Q: How can a small helical protein cover a surface where greasy side chains lie beside charged and polar groups? The target is a PsbP-related protein from Bacteroidaceae, or possibly one domain of it.

Target sequence: MPQNTTDVSTFTGSETDLGNGMKEYINNSCGFSCQYPSTWETIGKSDTEQILQLRGHGVSSLTVSYIKAPSKGAMEHMYDLLINSMKESRSENINIYGKTFERISGKMECAVAGGGSIHINQNIVIHMNEETLENFIITSTTSDDSSESEVQEIIKTIRIN

Starting minibinder: MKELIEFLMKWFVRIFRSQFESLLEYLSDKGGKEPDYEAVEDFFDNFMDRLYKRLMKIDEEYR

Predicted starting complex, target first:
């Protein structure tokens, strides 16, 4: 069994241009894939725990984390922290290609220079393997309907093998 | 208890770090205006303050 190390070369995913305005990310080390618009770009350095970071238009972003929790109880505490960190938070189950995810959504406000603020919508989508306690956590941030629509299209393409 | 707190600290911060970085890059790229680093730092500090308060409540309940 591969050790869960910090060796990024062991956990590196790959991107493919699908030729229809979309790109596909595939990580065979952890069994994750998704598709995203070609106008979004990968940013930052991925590792074994933060496997994909995407930036879209404006403040929009989406990241995928792959983590192992020390217990189911630890995940319950993390769910509570996520729900309580946002305004108007909601939690619901969603199904994507036969896998059940918990979606935690809410709102935040960030002040900007010169007065005013950016209103941020957040979606945190989690799939927990109850036997291994390995989790995929997909975190997205948007500030307008167009970016939110793009994020939802990305989320719909998630596959976990 | 220590393992639980370390997990919660590590992953709560990591989940929200990319939002902070994206916000900074967006503000830095816009129109030649200086980013409001104080406001962005306040946003992040409020996040961390809520996390610390939650962890203190968990620790208190498990005494």
């Amino acid at each position: 069994m591969p050790q869960n190390t910090t060796d990024v070369s062991t956990f590196t995913g790959s991107e493919t241009d699908l030729g229809n305005g979309m790109k596909e990310y595939i990580n065979n080390s952890c069994g994750f894939s998704c598709q995203y618009p070609s106008t979004w770009e990968t940013i930052g350095k991925s590792d074994t725990e933060q496997i994909l970071q995407l930036r879209g238009h404006g403040v929009s972003s989406l990241t995928v984390s792959y983590i192992k929790a020390p217990s189911k109880g630890a995940m319950e505490h993390m769910y509570d922290l996520l729900i309580n960190s946002m305004k108007e938070s909601r939690s619901e189950n969603i199904n994507i290609y036969g896998k059940t995810f918990e979606r935690i959504s809410g709102k935040m406000e960030c002040a900007v220079a010169g007065g005013g603020s950016i209103h941020i919508n957040q979606n945190i989508v989690i799939h927990m393997n109850e036997e291994t306690l390995e989790n995929f956590i997909i975190t997205s941030t948007t500030s307008d309907d167009s970016s939110e629509s793009e994020v939802q299209e990305i989320i719909k393409t998630i596959r976990i093998n | 208890m220590k393992e639980l707190i370390e997990f919660l600290m590590k992953w709560f911060v990591r989940i929200f770090r990319s939002q902070f970085e994206s916000l900074l890059e967006y503000l830095s790229d816009k129109g030649g205006k200086e980013p409001d680093y104080e406001a962005v730092e306040d946003f992040f500090d409020n996040f961390m303050d809520r996390l610390y308060k939650r962890l203190m409540k968990i620790d208190e309940e498990y005494r």

A: In general, it has to bury nonpolar surface without leaving polar groups stranded. All structures and binding changes here are computational predictions, not observations.

Q: Round 1 mutates the binder with W11Q, F12M and R54K. What happens?

A: Predicted affinity is about unchanged, so the start remains the running best. In helix 1, Q11 keeps target I67 but trades E49 for M78, while M12 keeps target L81 and L82 but loses S85. In helix 2, K54 rests against target L81 as arginine does.

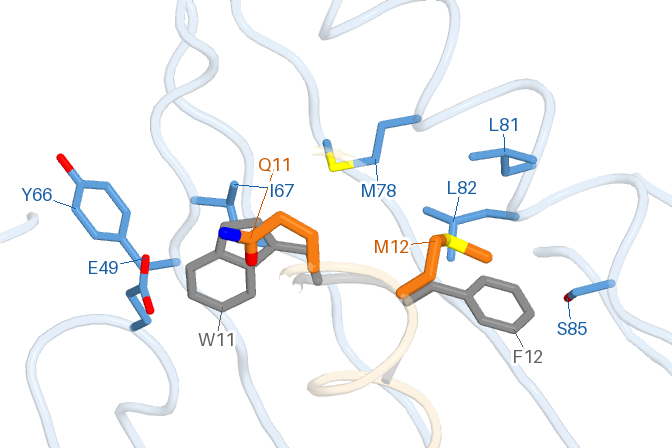
W11Q and F12M, with old side chains in gray, new ones in orange, and target residues including E49, I67, M78 and L81 in blue. Dashes in these pictures mark polar contacts in a single prediction; the text follows the consensus of the predictions, so the two can differ.

Q: What about I15V, A39S and F43L in round 2?

A: The modelled interface holds roughly level, and none is kept. The smaller V15 only grazes the target's nonpolar patch, and L43 loses target M108 and E109. A new hydrogen bond from S39 to the backbone of target A111 may compensate.

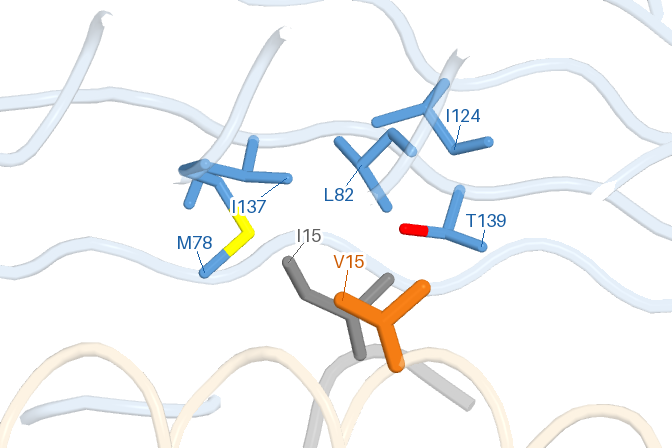
I15V with target M78, L82, I124, I137 and T139.

Q: Round 3 combines R14H, I15N and F16Y. How does that fare?

A: Predicted affinity decreases, and the binder cannot be placed reliably. Plausible costs are removing R14's salt bridges to target D47 and E49 and adding polar groups near target L82, but these cannot be separated.

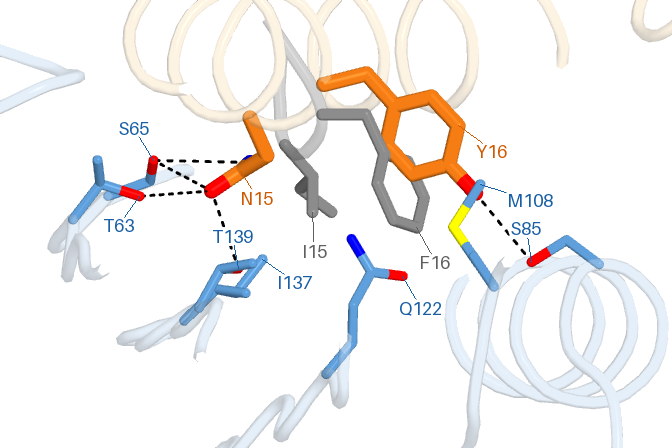
I15N and F16Y with target residues including M108, Q122, I137 and T139.

Q: And F7Y alone, in round 4?

A: The modelled interface deteriorates, again with an uncertain placement. F7 nestles among target I67, A69, P70, A74, M75 and M78. This nonpolar pocket probably offers an added hydroxyl no room or no partner.

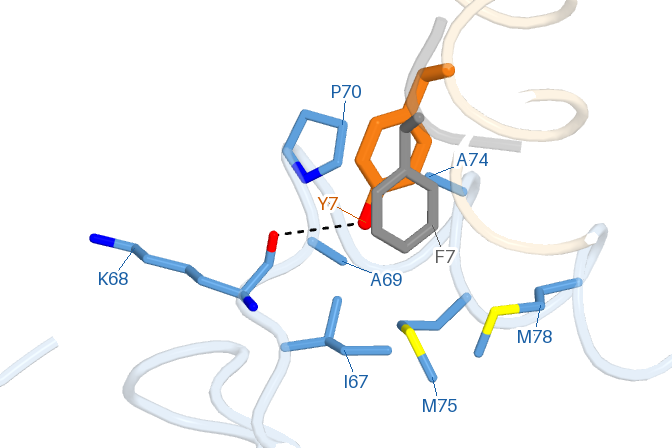
F7Y with target residues including I67, P70, A74 and M78.

Q: What do Q19A and Y26R do in round 5?

A: Predicted affinity increases, making this the running best. Along helix 1, A19 replaces a hydrogen bond to target Q122 with simple packing, and R26 keeps target V59 but loses G58 and I118. Binder F16 gains target S85 and M86, perhaps because the helix settles differently. Neither mutation can be credited alone.

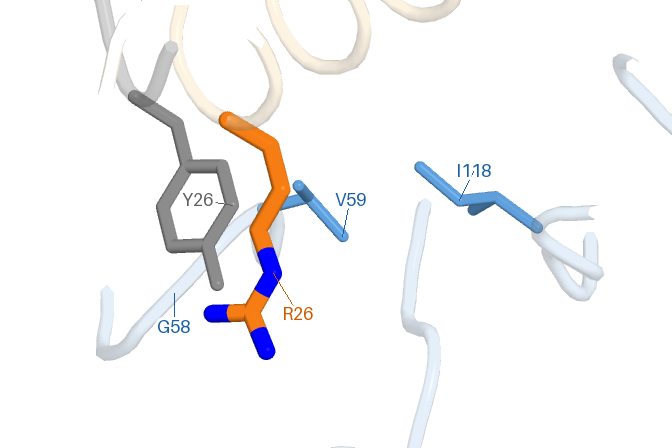
Y26R with target G58, V59 and I118.

Q: Round 6 adds I15Y, L27N and L51I to that design. What follows?

A: The modelled interface deteriorates. Y15 loses isoleucine's contacts with target L82, I124 and I137, N27 gives up target I118, and I51 still meets target L81. The binder shifts, possibly because tyrosine is too bulky here.

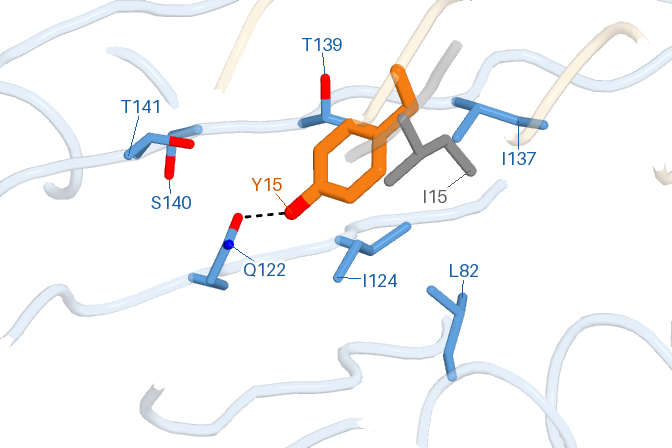
I15Y with target residues including L82, I124 and I137.

Q: How about F12Y and Y62L in round 7?

A: Predicted affinity hardly moves, and both are dropped. Y12 adds a hydrogen bond to target S85, while L62 loses a faint contact with target H77. The effects may be small, or may cancel.

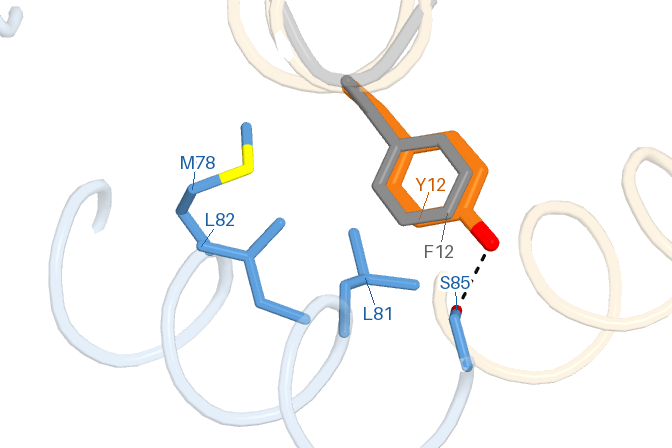
F12Y with target M78, L81, L82 and S85.

Q: Round 8 is F12M by itself. What is the result?

A: Predicted affinity increases greatly, and M12 joins A19 and R26 in the running best. Where phenylalanine meets target L81 and S85, methionine reaches M78, L81 and L82. Binder F7 and W11 also gain target M78, suggesting that the flexible chain lets its neighbours seat better. In round 1, the accompanying mutations or the different background may mask this benefit.

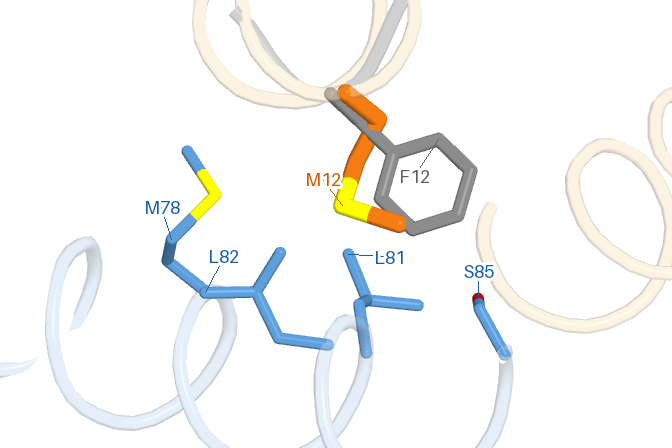
F12M with target M78, L81, L82 and S85.

Q: What comes of E25D, F47L and Y62N in round 9?

A: The modelled interface deteriorates. D25 preserves the salt bridge to target R55 but loses V59. In helix 2, L47 gives up light contact with target S85 and M108, and N62 lacks tyrosine's hydrogen bond to target H77. Any of these could contribute.

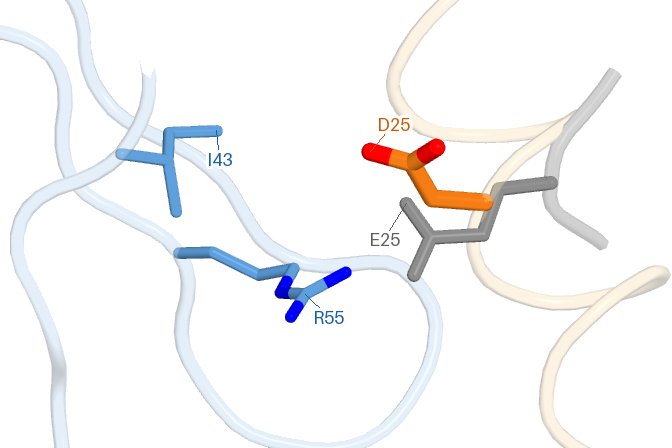
E25D with target I43 and R55, the old binder overlaid on the new pose.

Q: And F47H in round 10?

A: Predicted affinity decreases sharply. H47 actually makes firmer contact with target S85 and M108, so local packing does not explain it. Burying a polar ring may be costly, as may the loss of hydrogen bonds from binder S22 and R26 to the target backbone at V59 and H119.

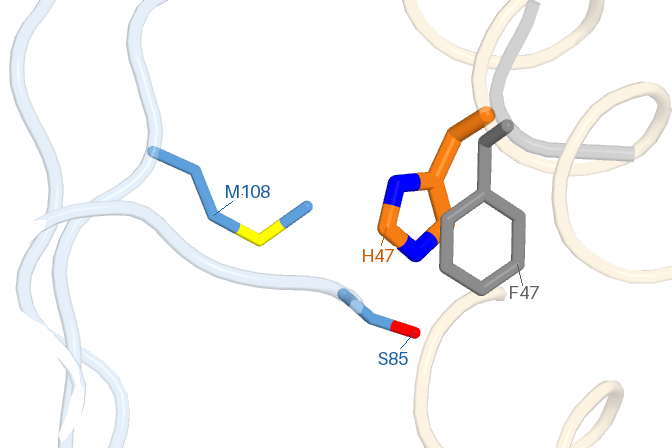
F47H with target S85 and M108.

Q: Round 11 brings R14L, R26L and F47N. How do they do?

A: The modelled interface deteriorates markedly. L14 cannot form the salt bridge to target E49. L26 retains packing against target V59, I118 and S143 but loses the hydrogen bond to H119's backbone. N47 again puts a polar group near target M108, which may add to the cost.

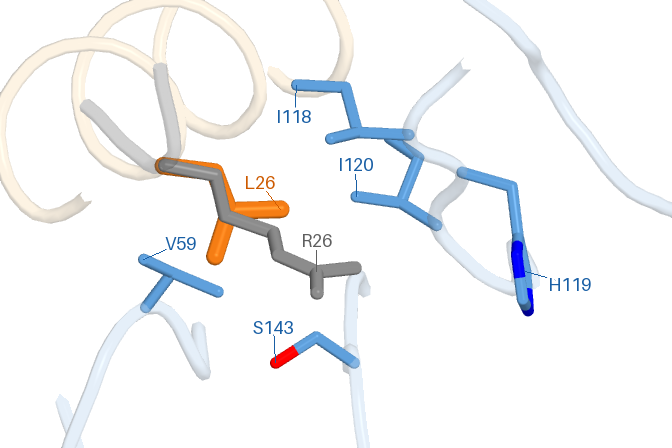
R26L with target V59, I118, H119, I120 and S143.

Q: What about F7N, A19Q and L23M in round 12?

A: There is a large decrease in predicted affinity. The binder sits differently, with Q19 hydrogen-bonding to target T63 and T139, and M23 against target V59, I120 and T141. Small, polar N7 leaves the phenylalanine pocket, a likely cause given round 4, though not isolated here.

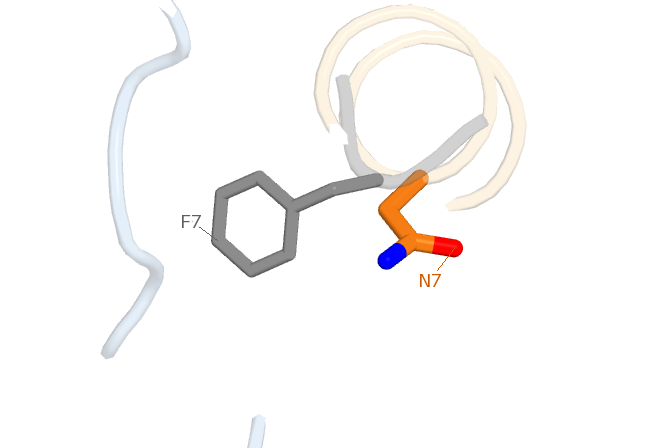
F7N, the old binder overlaid on the new pose, with no target residue near enough to draw.

Q: Round 13 pairs E25W with F47H. What happens?

A: Predicted affinity decreases steeply. W25 lies against target R55 but has no charge to pair with it. Since F47H alone causes a large predicted loss, tryptophan's share is unclear.

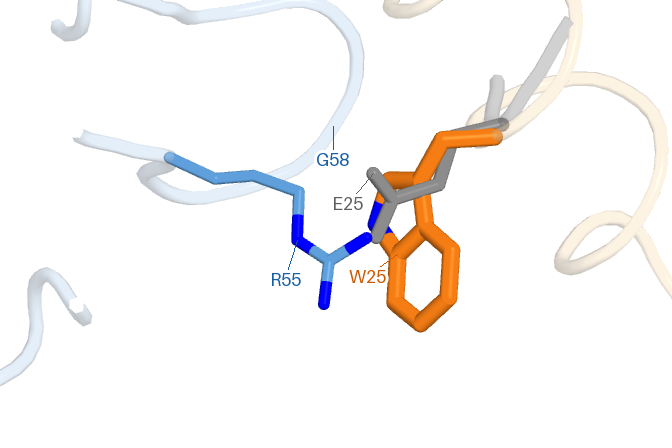
E25W with target R55 and G58, the old binder overlaid on the new pose.

Q: And E25V with I58E, in round 14?

A: The modelled interface deteriorates badly. V25 forfeits the salt bridge to target R55. Near the end of helix 2, E58 only brushes target H77, and binder Y62 loses its hydrogen bond to that histidine. Lost charge pairing and lost packing may both matter.

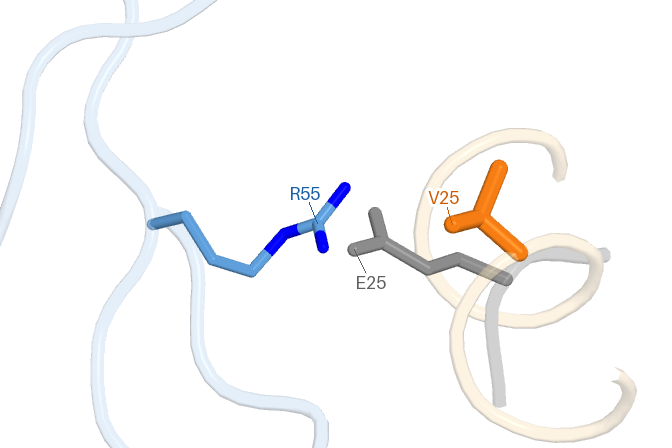
E25V with target R55, the old binder overlaid on the new pose.

Q: How do E3K, L51A and R54L fare in round 15?

A: Predicted affinity decreases greatly. K3 leaves target P70, the short A51 scarcely reaches target L81, and L54 keeps L81 but loses target N84. Thinner coverage of the target helix is one plausible reason.

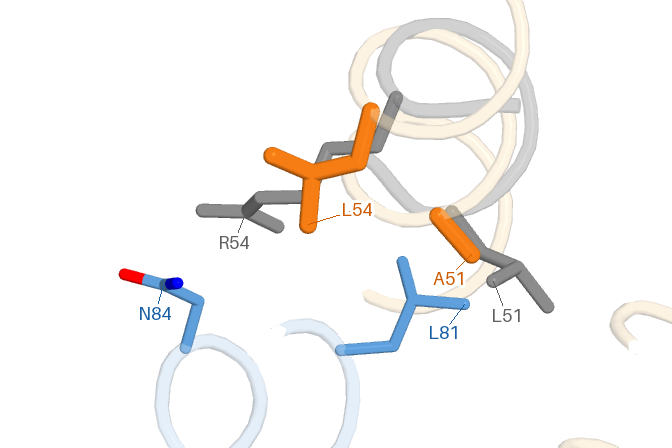
R54L and L51A with target L81 and N84.

Q: Round 16 introduces K10R, L55I and E61L. What is the outcome?

A: The modelled interface improves, giving a new running best. R10 maintains the salt bridge to target E49, I55 meets target L81 more fully, and L61 has no lasting target contact. Elsewhere, binder L23, K30 and V40 gain target H119, I118 and C110 respectively, although binder L51 loses target L81. The gain belongs to the group.

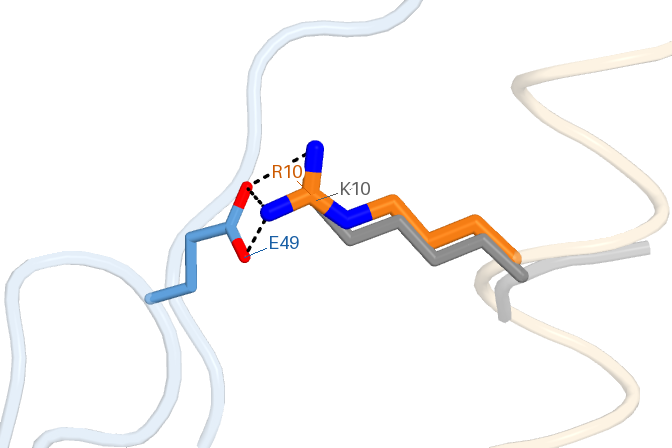
K10R with target E49.

Q: Which design is best overall?

A: The one from round 16, carrying K10R, F12M, Q19A, Y26R, L55I and E61L. Its predicted affinity is far above the start's, and its interface is modelled with confidence.

Final sequence: MKELIEFLMRWMVRIFRSAFESLLERLSDKGGKEPDYEAVEDFFDNFMDRLYKRIMKIDELYR

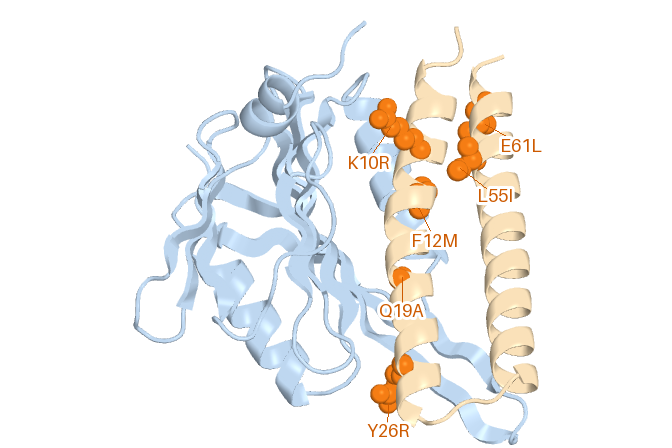
The final complex, with the target pale blue, the binder pale orange, and side chains that differ from the start as orange spheres.

Q: So what does this target want from a binder?

A: The predictions favor a nonpolar face on helix 1: F7 in the pocket around target A74, W11 against target I67, flexible M12 against target L81 and L82, and I15 and F16 alongside. On helix 2, they favor F47 beside target M108, with I55 and I58 covering target L81 and H77. The evidence is clearest at binder positions 7, 12 and 47, where single mutations isolate the effect.

Around that core, grouped mutations suggest positive residues at binder positions 10 and 14 for target E49, glutamate at 25 for target R55, a small residue at 19, and arginine at 26 to reach the backbone of target H119. The predictions argue against added polarity at binder positions 7 and 47 and, less directly, against bulky or polar replacements at 15, removing salt bridges, or thinning the packing along helix 2.